Designing a minibinder for HisH

The target is HisH, a subunit of imidazole glycerol phosphate synthase, from an Actinomycetes bacterium. Its binding site combines helices and loops, with hydrophobic patches on either side of a polar center.

Target sequence: MPDLDDSPIRDESNDETPIVAILDYISAQSSELAEALSATGADVYVTSNWAMCSSADGLIIPSHDSVFDVARELNLVRGAELIDSRLIASKSVLAIGHAFNLLFELDEKSKVNNEKFQQWPGASTAREDETILGWQKVKADENSKLFANIHDQEFFFENQLFVSQWVLDAQGPLTAPKVSWVRSTESFVATVENGPLIATQFLPEKSKSAGHTFLKNWVKSL

The starting binder, 65 residues in three helices: FTEEERKEIFEASREEAKKAAKEKGIKLSEKEVFRIIRYLFASGNGKVKTKEEFLELVKEYIEAL

This is the structural model for those sequences.
Amino acid sequence: MPDLDDSPIRDESNDETPIVAILDYISAQSSELAEALSATGADVYVTSNWAMCSSADGLIIPSHDSVFDVARELNLVRGAELIDSRLIASKSVLAIGHAFNLLFELDEKSKVNNEKFQQWPGASTAREDETILGWQKVKADENSKLFANIHDQEFFFENQLFVSQWVLDAQGPLTAPKVSWVRSTESFVATVENGPLIATQFLPEKSKSAGHTFLKNWVKSL
Amino acid sequence: FTEEERKEIFEASREEAKKAAKEKGIKLSEKEVFRIIRYLFASGNGKVKTKEEFLELVKEYIEAL
Repeated sequence: MPDLDDSPIRDESNDETPIVAILDYISAQSSELAEALSATGADVYVTSNWAMCSSADGLIIPSHDSVFDVARELNLVRGAELIDSRLIASKSVLAIGHAFNLLFELDEKSKVNNEKFQQWPGASTAREDETILGWQKVKADENSKLFANIHDQEFFFENQLFVSQWVLDAQGPLTAPKVSWVRSTESFVATVENGPLIATQFLPEKSKSAGHTFLKNWVKSL
Repeated sequence: FTEEERKEIFEASREEAKKAAKEKGIKLSEKEVFRIIRYLFASGNGKVKTKEEFLELVKEYIEAL
């Protein structure tokens, strides 16, 4: 019975500025992403400090050019354990770009055992002689709060791997993940929203106004 | 569920999942069990209110695999 007497707890702790950690697992610069996130009003830290990444309101796993390097460098900082620990605690994780691809099975040619990172069934696969580079329209789930005010807009993609099928079909008491798509001659998944785990193939920090709005919506969800 | 409740339910669910998998004759790695439980926490939110309901959801999900 205890319902909360007053408007619930979310009352205040929530007035504090959200803390967002961008995991610093490759020596690559995350300055553009950090700037975009700071503009949302969040307190942003680019760090590999485990305590900070574990306690932050949101954790971002940024992209890198090679999914192989992403997997290798994340292992060096115990990234899979960090992500899993946050997800059990219902703490948000946003995976971007090739970090999105790592959450699905990679083909055997990658020579990377990514089992520790996989969160959904399905595969990230290369397409013949093609890397998506450029602006693509994203068709979002109409109920997505992350796409509020940016439905049907274009976002910037720079990926070598694609998730071409979404295979989970939640029925009964389950709420299905919200999945958005690039619909083209050969469609692919653009984002998945599944509780605290959010993942996107596009690069929000390079997607101008639409991408900055996506990040602002995510920060508001923290 | 609170964070403390999530930890308790996670451990009980891990045991339920292994039992259900054994009864169905399939093997699930620790990571596969984690992914199922994490998915059910995320996707059952708001609809599953008690530990006992959650454990039943875990069992049912694995039986349907």

Everything said here about structure and binding comes from computational prediction, with nothing measured.

At the start, binder helix 1 rests against target I88 and A89, while helix 2 runs from target D84 past Q119 and N194 to L174. Each round mutates the best design so far, called the template, and only improvements carry forward.

Round 1 introduces F34H and S43F, under which predicted affinity goes down. Both lie in binder helix 2. The histidine gives up packing on target D84 and I88 for a hydrogen bond to the K116 backbone. The new phenylalanine lies along target residues 174 to 177, but the hydrogen bonds to T175 and N194 disappear. The binder shifts, and either trade could be responsible.

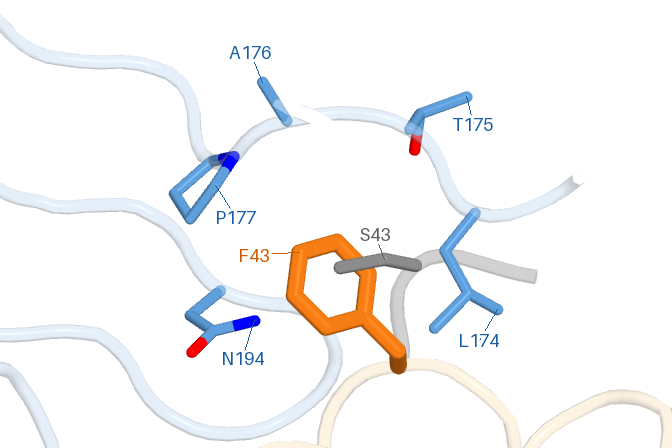
S43F near target L174, T175 and N194, with the old side chain gray, the new one orange and target residues blue. Only one of the repeated predictions is pictured each time, with dashes for its possible hydrogen bonds; the text goes by what most predictions agree on, which may be fewer bonds.

Round 2 brings E3F and R6K to helix 1, and the computed binding outcome is a loss against the template. Both original residues lean on target A89. The lysine keeps that contact and adds target I88, but the phenylalanine only grazes S85, and the binder moves. A ring left with so little to cover is probably a poor trade.

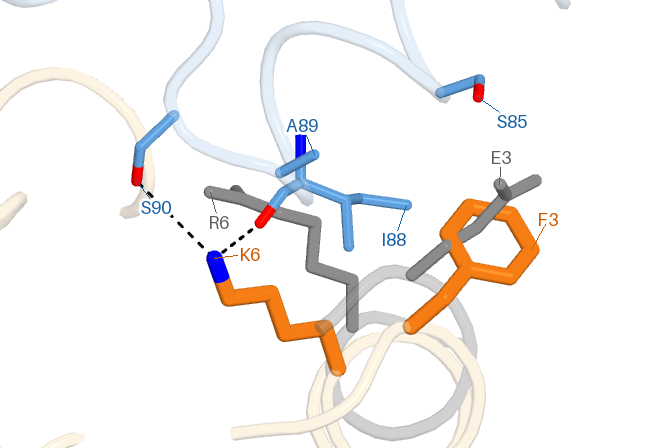
E3F and R6K near target S85, I88 and A89, with the old binder laid onto the new pose.

In round 3, applying R35T and Y39L to helix 2 is predicted to favor binding. Threonine loses arginine's hydrogen bond to target Q118, and leucine keeps target L168 while releasing P177 and N194. Meanwhile, binder E3 gains a salt bridge to target K91, and binder K31 bonds to the target's Q118 backbone. Smaller side chains may let their neighbors settle better. Both mutations join the template.

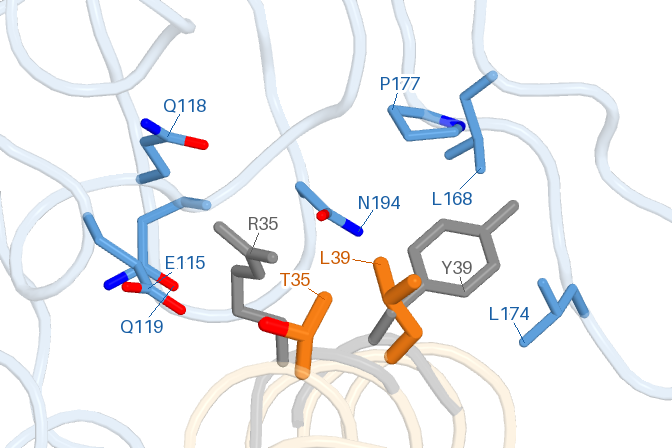
R35T and Y39L near target Q118, Q119 and L168.

Round 4 tries F34Y and A42S, which are expected to make the binder less potent. Tyrosine keeps the ring's packing and adds hydrogen bonds to target D84 and Q119, while serine stays against target N194. The contacts don't explain the loss, though stripping water from new hydroxyls can cost more than their bonds repay.

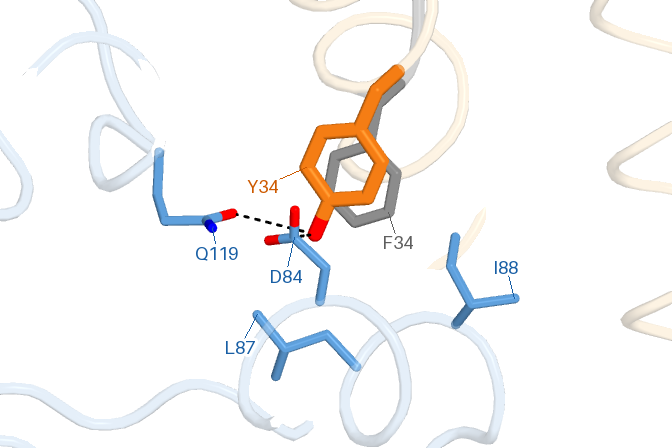
F34Y near target D84, I88 and Q119.

Under round 5's F10Y and L39V, modelled affinity falls. Binder position 10, in helix 1, still meets target I88, and position 39 still meets target L168. The cost may be indirect, since binder E3 loses its salt bridge and binder L40 leaves target P173.

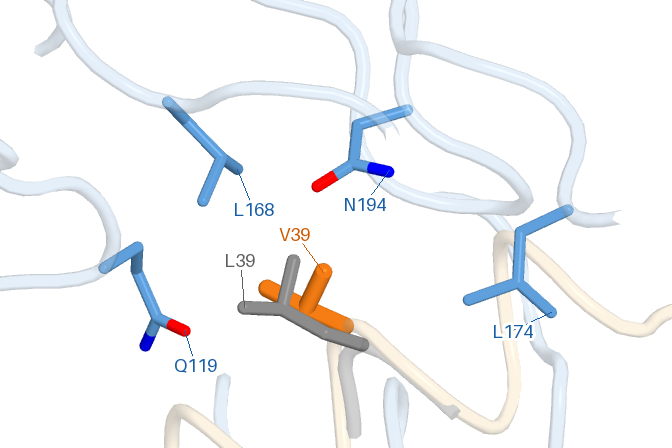
L39V near target L168 and L174.

For L40H and A42M in round 6, the predicted outcome is a large loss. Histidine holds target L174 but drops P173, and methionine reaches beyond target N194 to L87, G195 and P196. Polarity may suit the hydrophobic loop poorly, or methionine may crowd a spot where helix 2 sits close to the target.

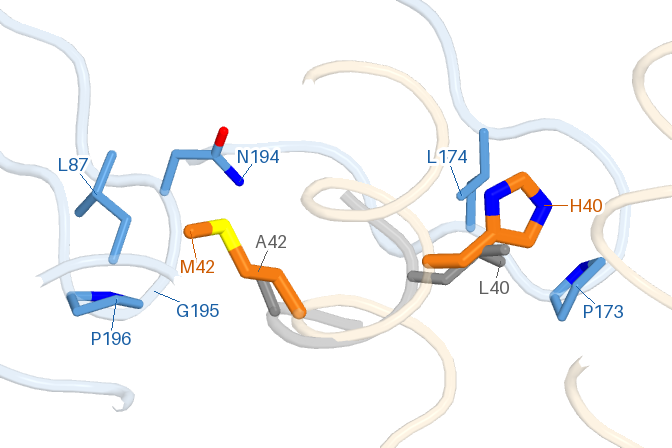
L40H and A42M near target P173, L174, N194 and P196.

Round 7 applies K31L and S43G, which strongly disfavor binding in the prediction. The variant cannot be placed reliably, so only the old contacts offer clues. Leucine cannot replace lysine's salt bridge to target D84 or its bonds to the K116 and Q118 backbones. Glycine removes a side chain that sat against target L174 and T175, and tends to loosen helices.

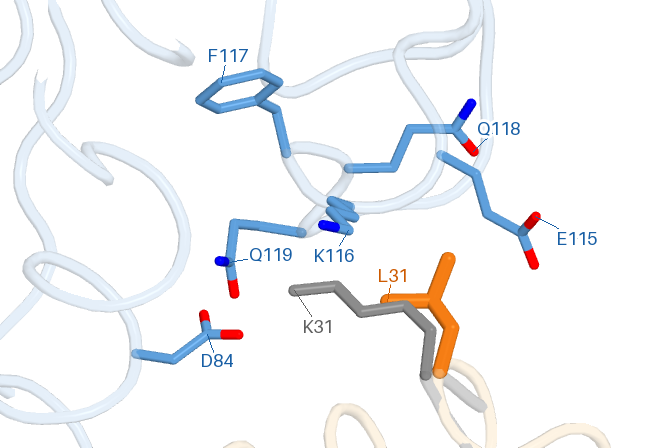
K31L near target D84, K116 and Q118, with the variant laid onto the earlier design's pose.

Round 8's R38M and A42S are expected to leave the binder about equally potent. Methionine gives up arginine's hydrogen bonds to target Q119 and N194 and nestles against L87 and I88. Serine now bonds to target N194 and the G195 backbone, perhaps compensating. The template stays as it is.

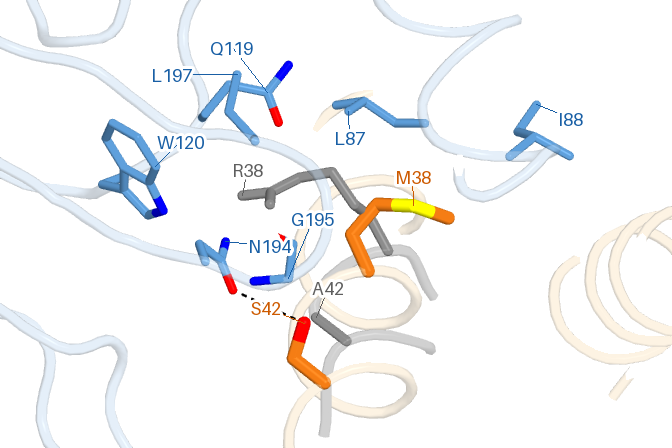
R38M and A42S near target L87, Q119, N194 and G195.

With K31L and L39F in round 9, computed affinity drops sharply, and again no reliable placement emerges. A larger ring beside target L168 could contribute, but the mutation shared with round 7 is K31L. That suggests binder K31 is an anchor, its positive charge suiting the target's D84 and nearby backbone oxygens.

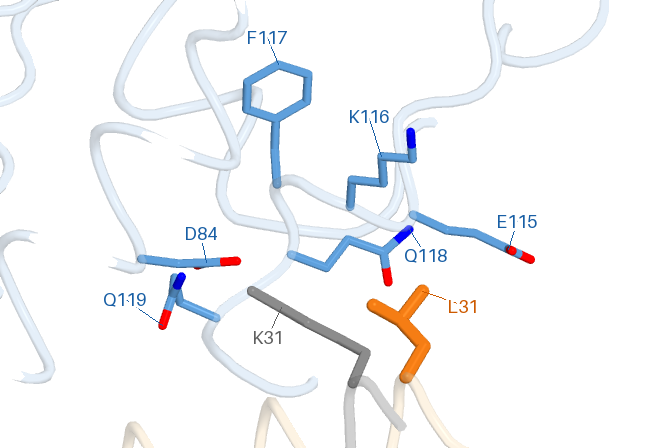
K31L near target D84, E115, K116 and Q118.

Round 10 pairs R38E with L39Y, and the modelled result is a large loss. Tyrosine spreads over target L168, L174 and P177, while glutamate keeps only L87, losing the bonds to Q119 and N194. Since round 8 tolerates losing this arginine, the trouble may be the negative charge, or the lack of a compensating serine.

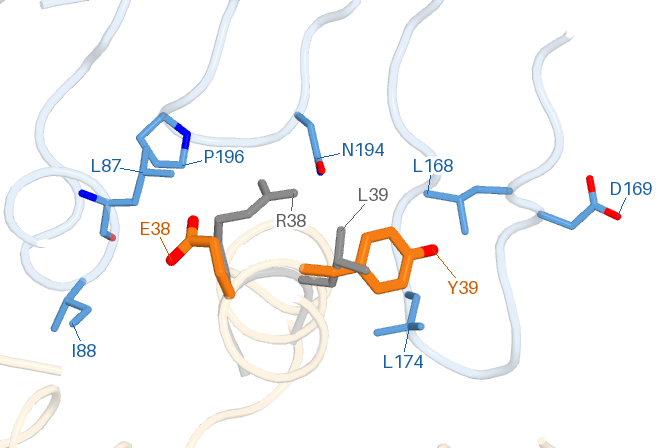
R38E and L39Y near target L87, L168, L174 and N194.

Applied in round 11, K7F and N45H favor predicted binding. In helix 1, a lysine that only brushed target I88 becomes a ring covering S85, I88 and A89. Binder loop position 45, previously without a steady partner, now rests on target P173 and bonds to its backbone. Binder A42 and K47 also engage the target's N-terminal loop. Better coverage of both hydrophobic patches plausibly helps, though neither mutation is tested alone. Both enter the template.

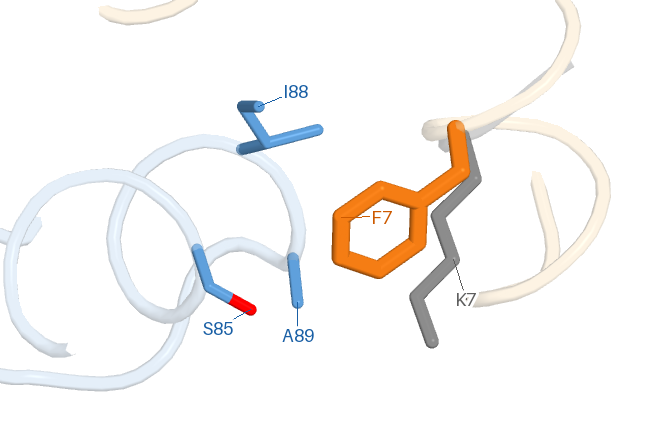
K7F near target S85, I88 and A89.

Round 12 tests L39H and L57I, which are predicted to leave potency about the same. Histidine keeps target L168 and L174, adding W120 and a bond to the Q119 backbone. In helix 3, isoleucine meets target P173 just as leucine did. Binder K47 loses contacts with the target's N-terminal loop, possibly offsetting the gains, and neither mutation is kept.

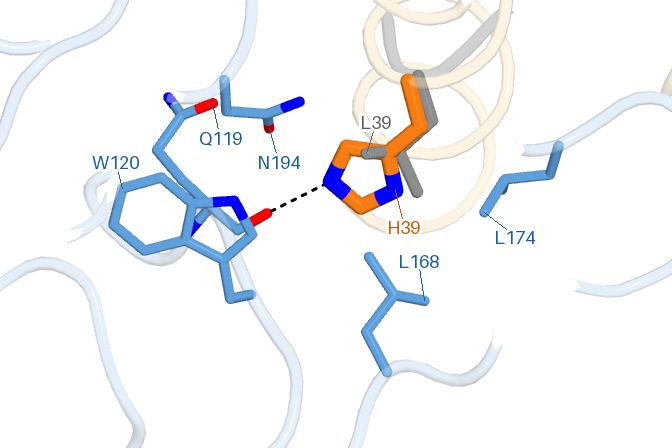
L39H near target Q119, W120, L168 and L174.

Under L39H and S43G in round 14's pairing or any other, a mutation has to be read alongside its partner.

Round 13 makes E3D and A42V, and expected affinity falls steeply. Aspartate keeps the salt bridge to target K91 but no longer reaches A89. Valine adds contact with target L87 and P196 but loses alanine's backbone bond to target D6. The binder shifts, and its R6 loses several partners. As in round 6, bulk at binder position 42 is a suspect.

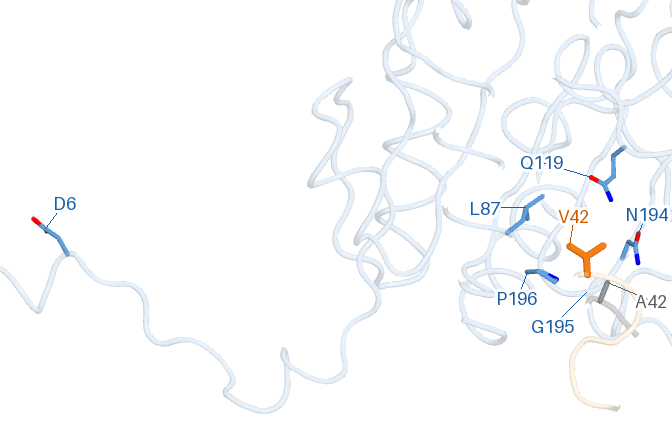
A42V near target D6, L87, N194 and P196.

The computed outcome of round 14, L39H with S43G, is a large loss. Histidine again bonds to the target's Q119 backbone, though it leaves L174. Glycine makes a backbone bond to target T175 but lacks serine's packing there and on L174, and neighboring binder A42 loses target D6 and N194. Because L39H is tolerated in round 12, glycine is the likelier cause.

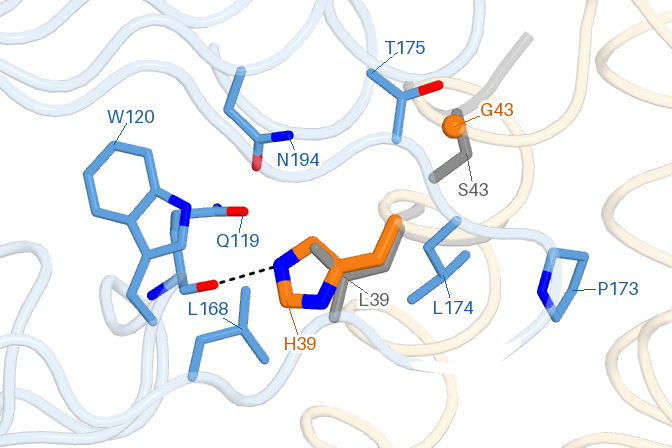
L39H and S43G near target Q119, L168, L174 and T175.

In round 15, E3D and L40I are predicted to disfavor binding strongly. Isoleucine retains target P173 and L174, while aspartate again keeps target K91 and loses A89. Binder R6 loses its salt bridge to target D6, and binder F7 leaves target S85. Together with round 13, this suggests the shorter acid unsettles helix 1, although isoleucine's branching could also strain helix 2.

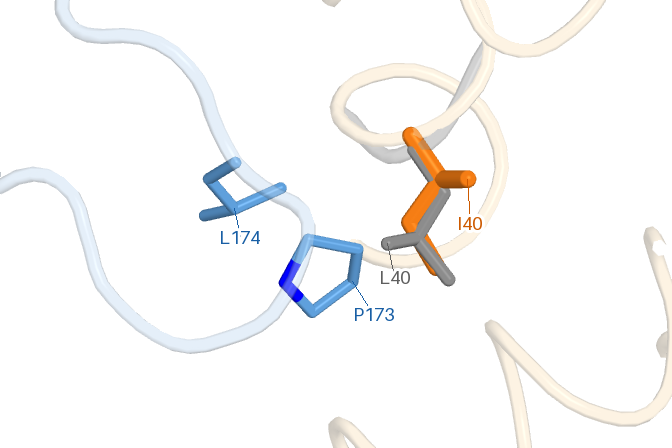
L40I near target P173 and L174.

The best design is the one from round 11. It carries K7F, R35T, Y39L and N45H, and is predicted to bind far better than the start.

Final sequence: FTEEERFEIFEASREEAKKAAKEKGIKLSEKEVFTIIRLLFASGHGKVKTKEEFLELVKEYIEAL

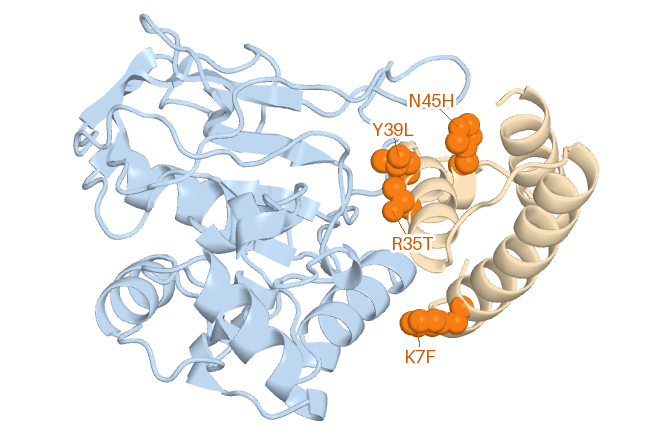
The final complex, with the target pale blue, the binder pale orange and the side chains that differ from the start as orange spheres.

The predictions favor a binder that covers both hydrophobic patches and is anchored between them. Binder F7, F10 and F34 gather around target I88, supported by binder E3 and R6. Binder L39 and L40 cover target L168, P173 and L174, with binder H45 bonding to the P173 backbone. In the center, the favored design has lysine at 31 facing target D84, a compact threonine at 35, and arginine at 38 bonding to target Q119 and N194, though methionine there does about as well alongside A42S. Binder positions 42 and 43 do best small, as alanine and serine.

Since mutations come in pairs, the warnings are inferences. On the binder, the predictions argue against removing the charge at 31, an acid at 38, bulk at 42, glycine or a large ring at 43, more polar rings at 10 and 34, and shortening the glutamate at 3.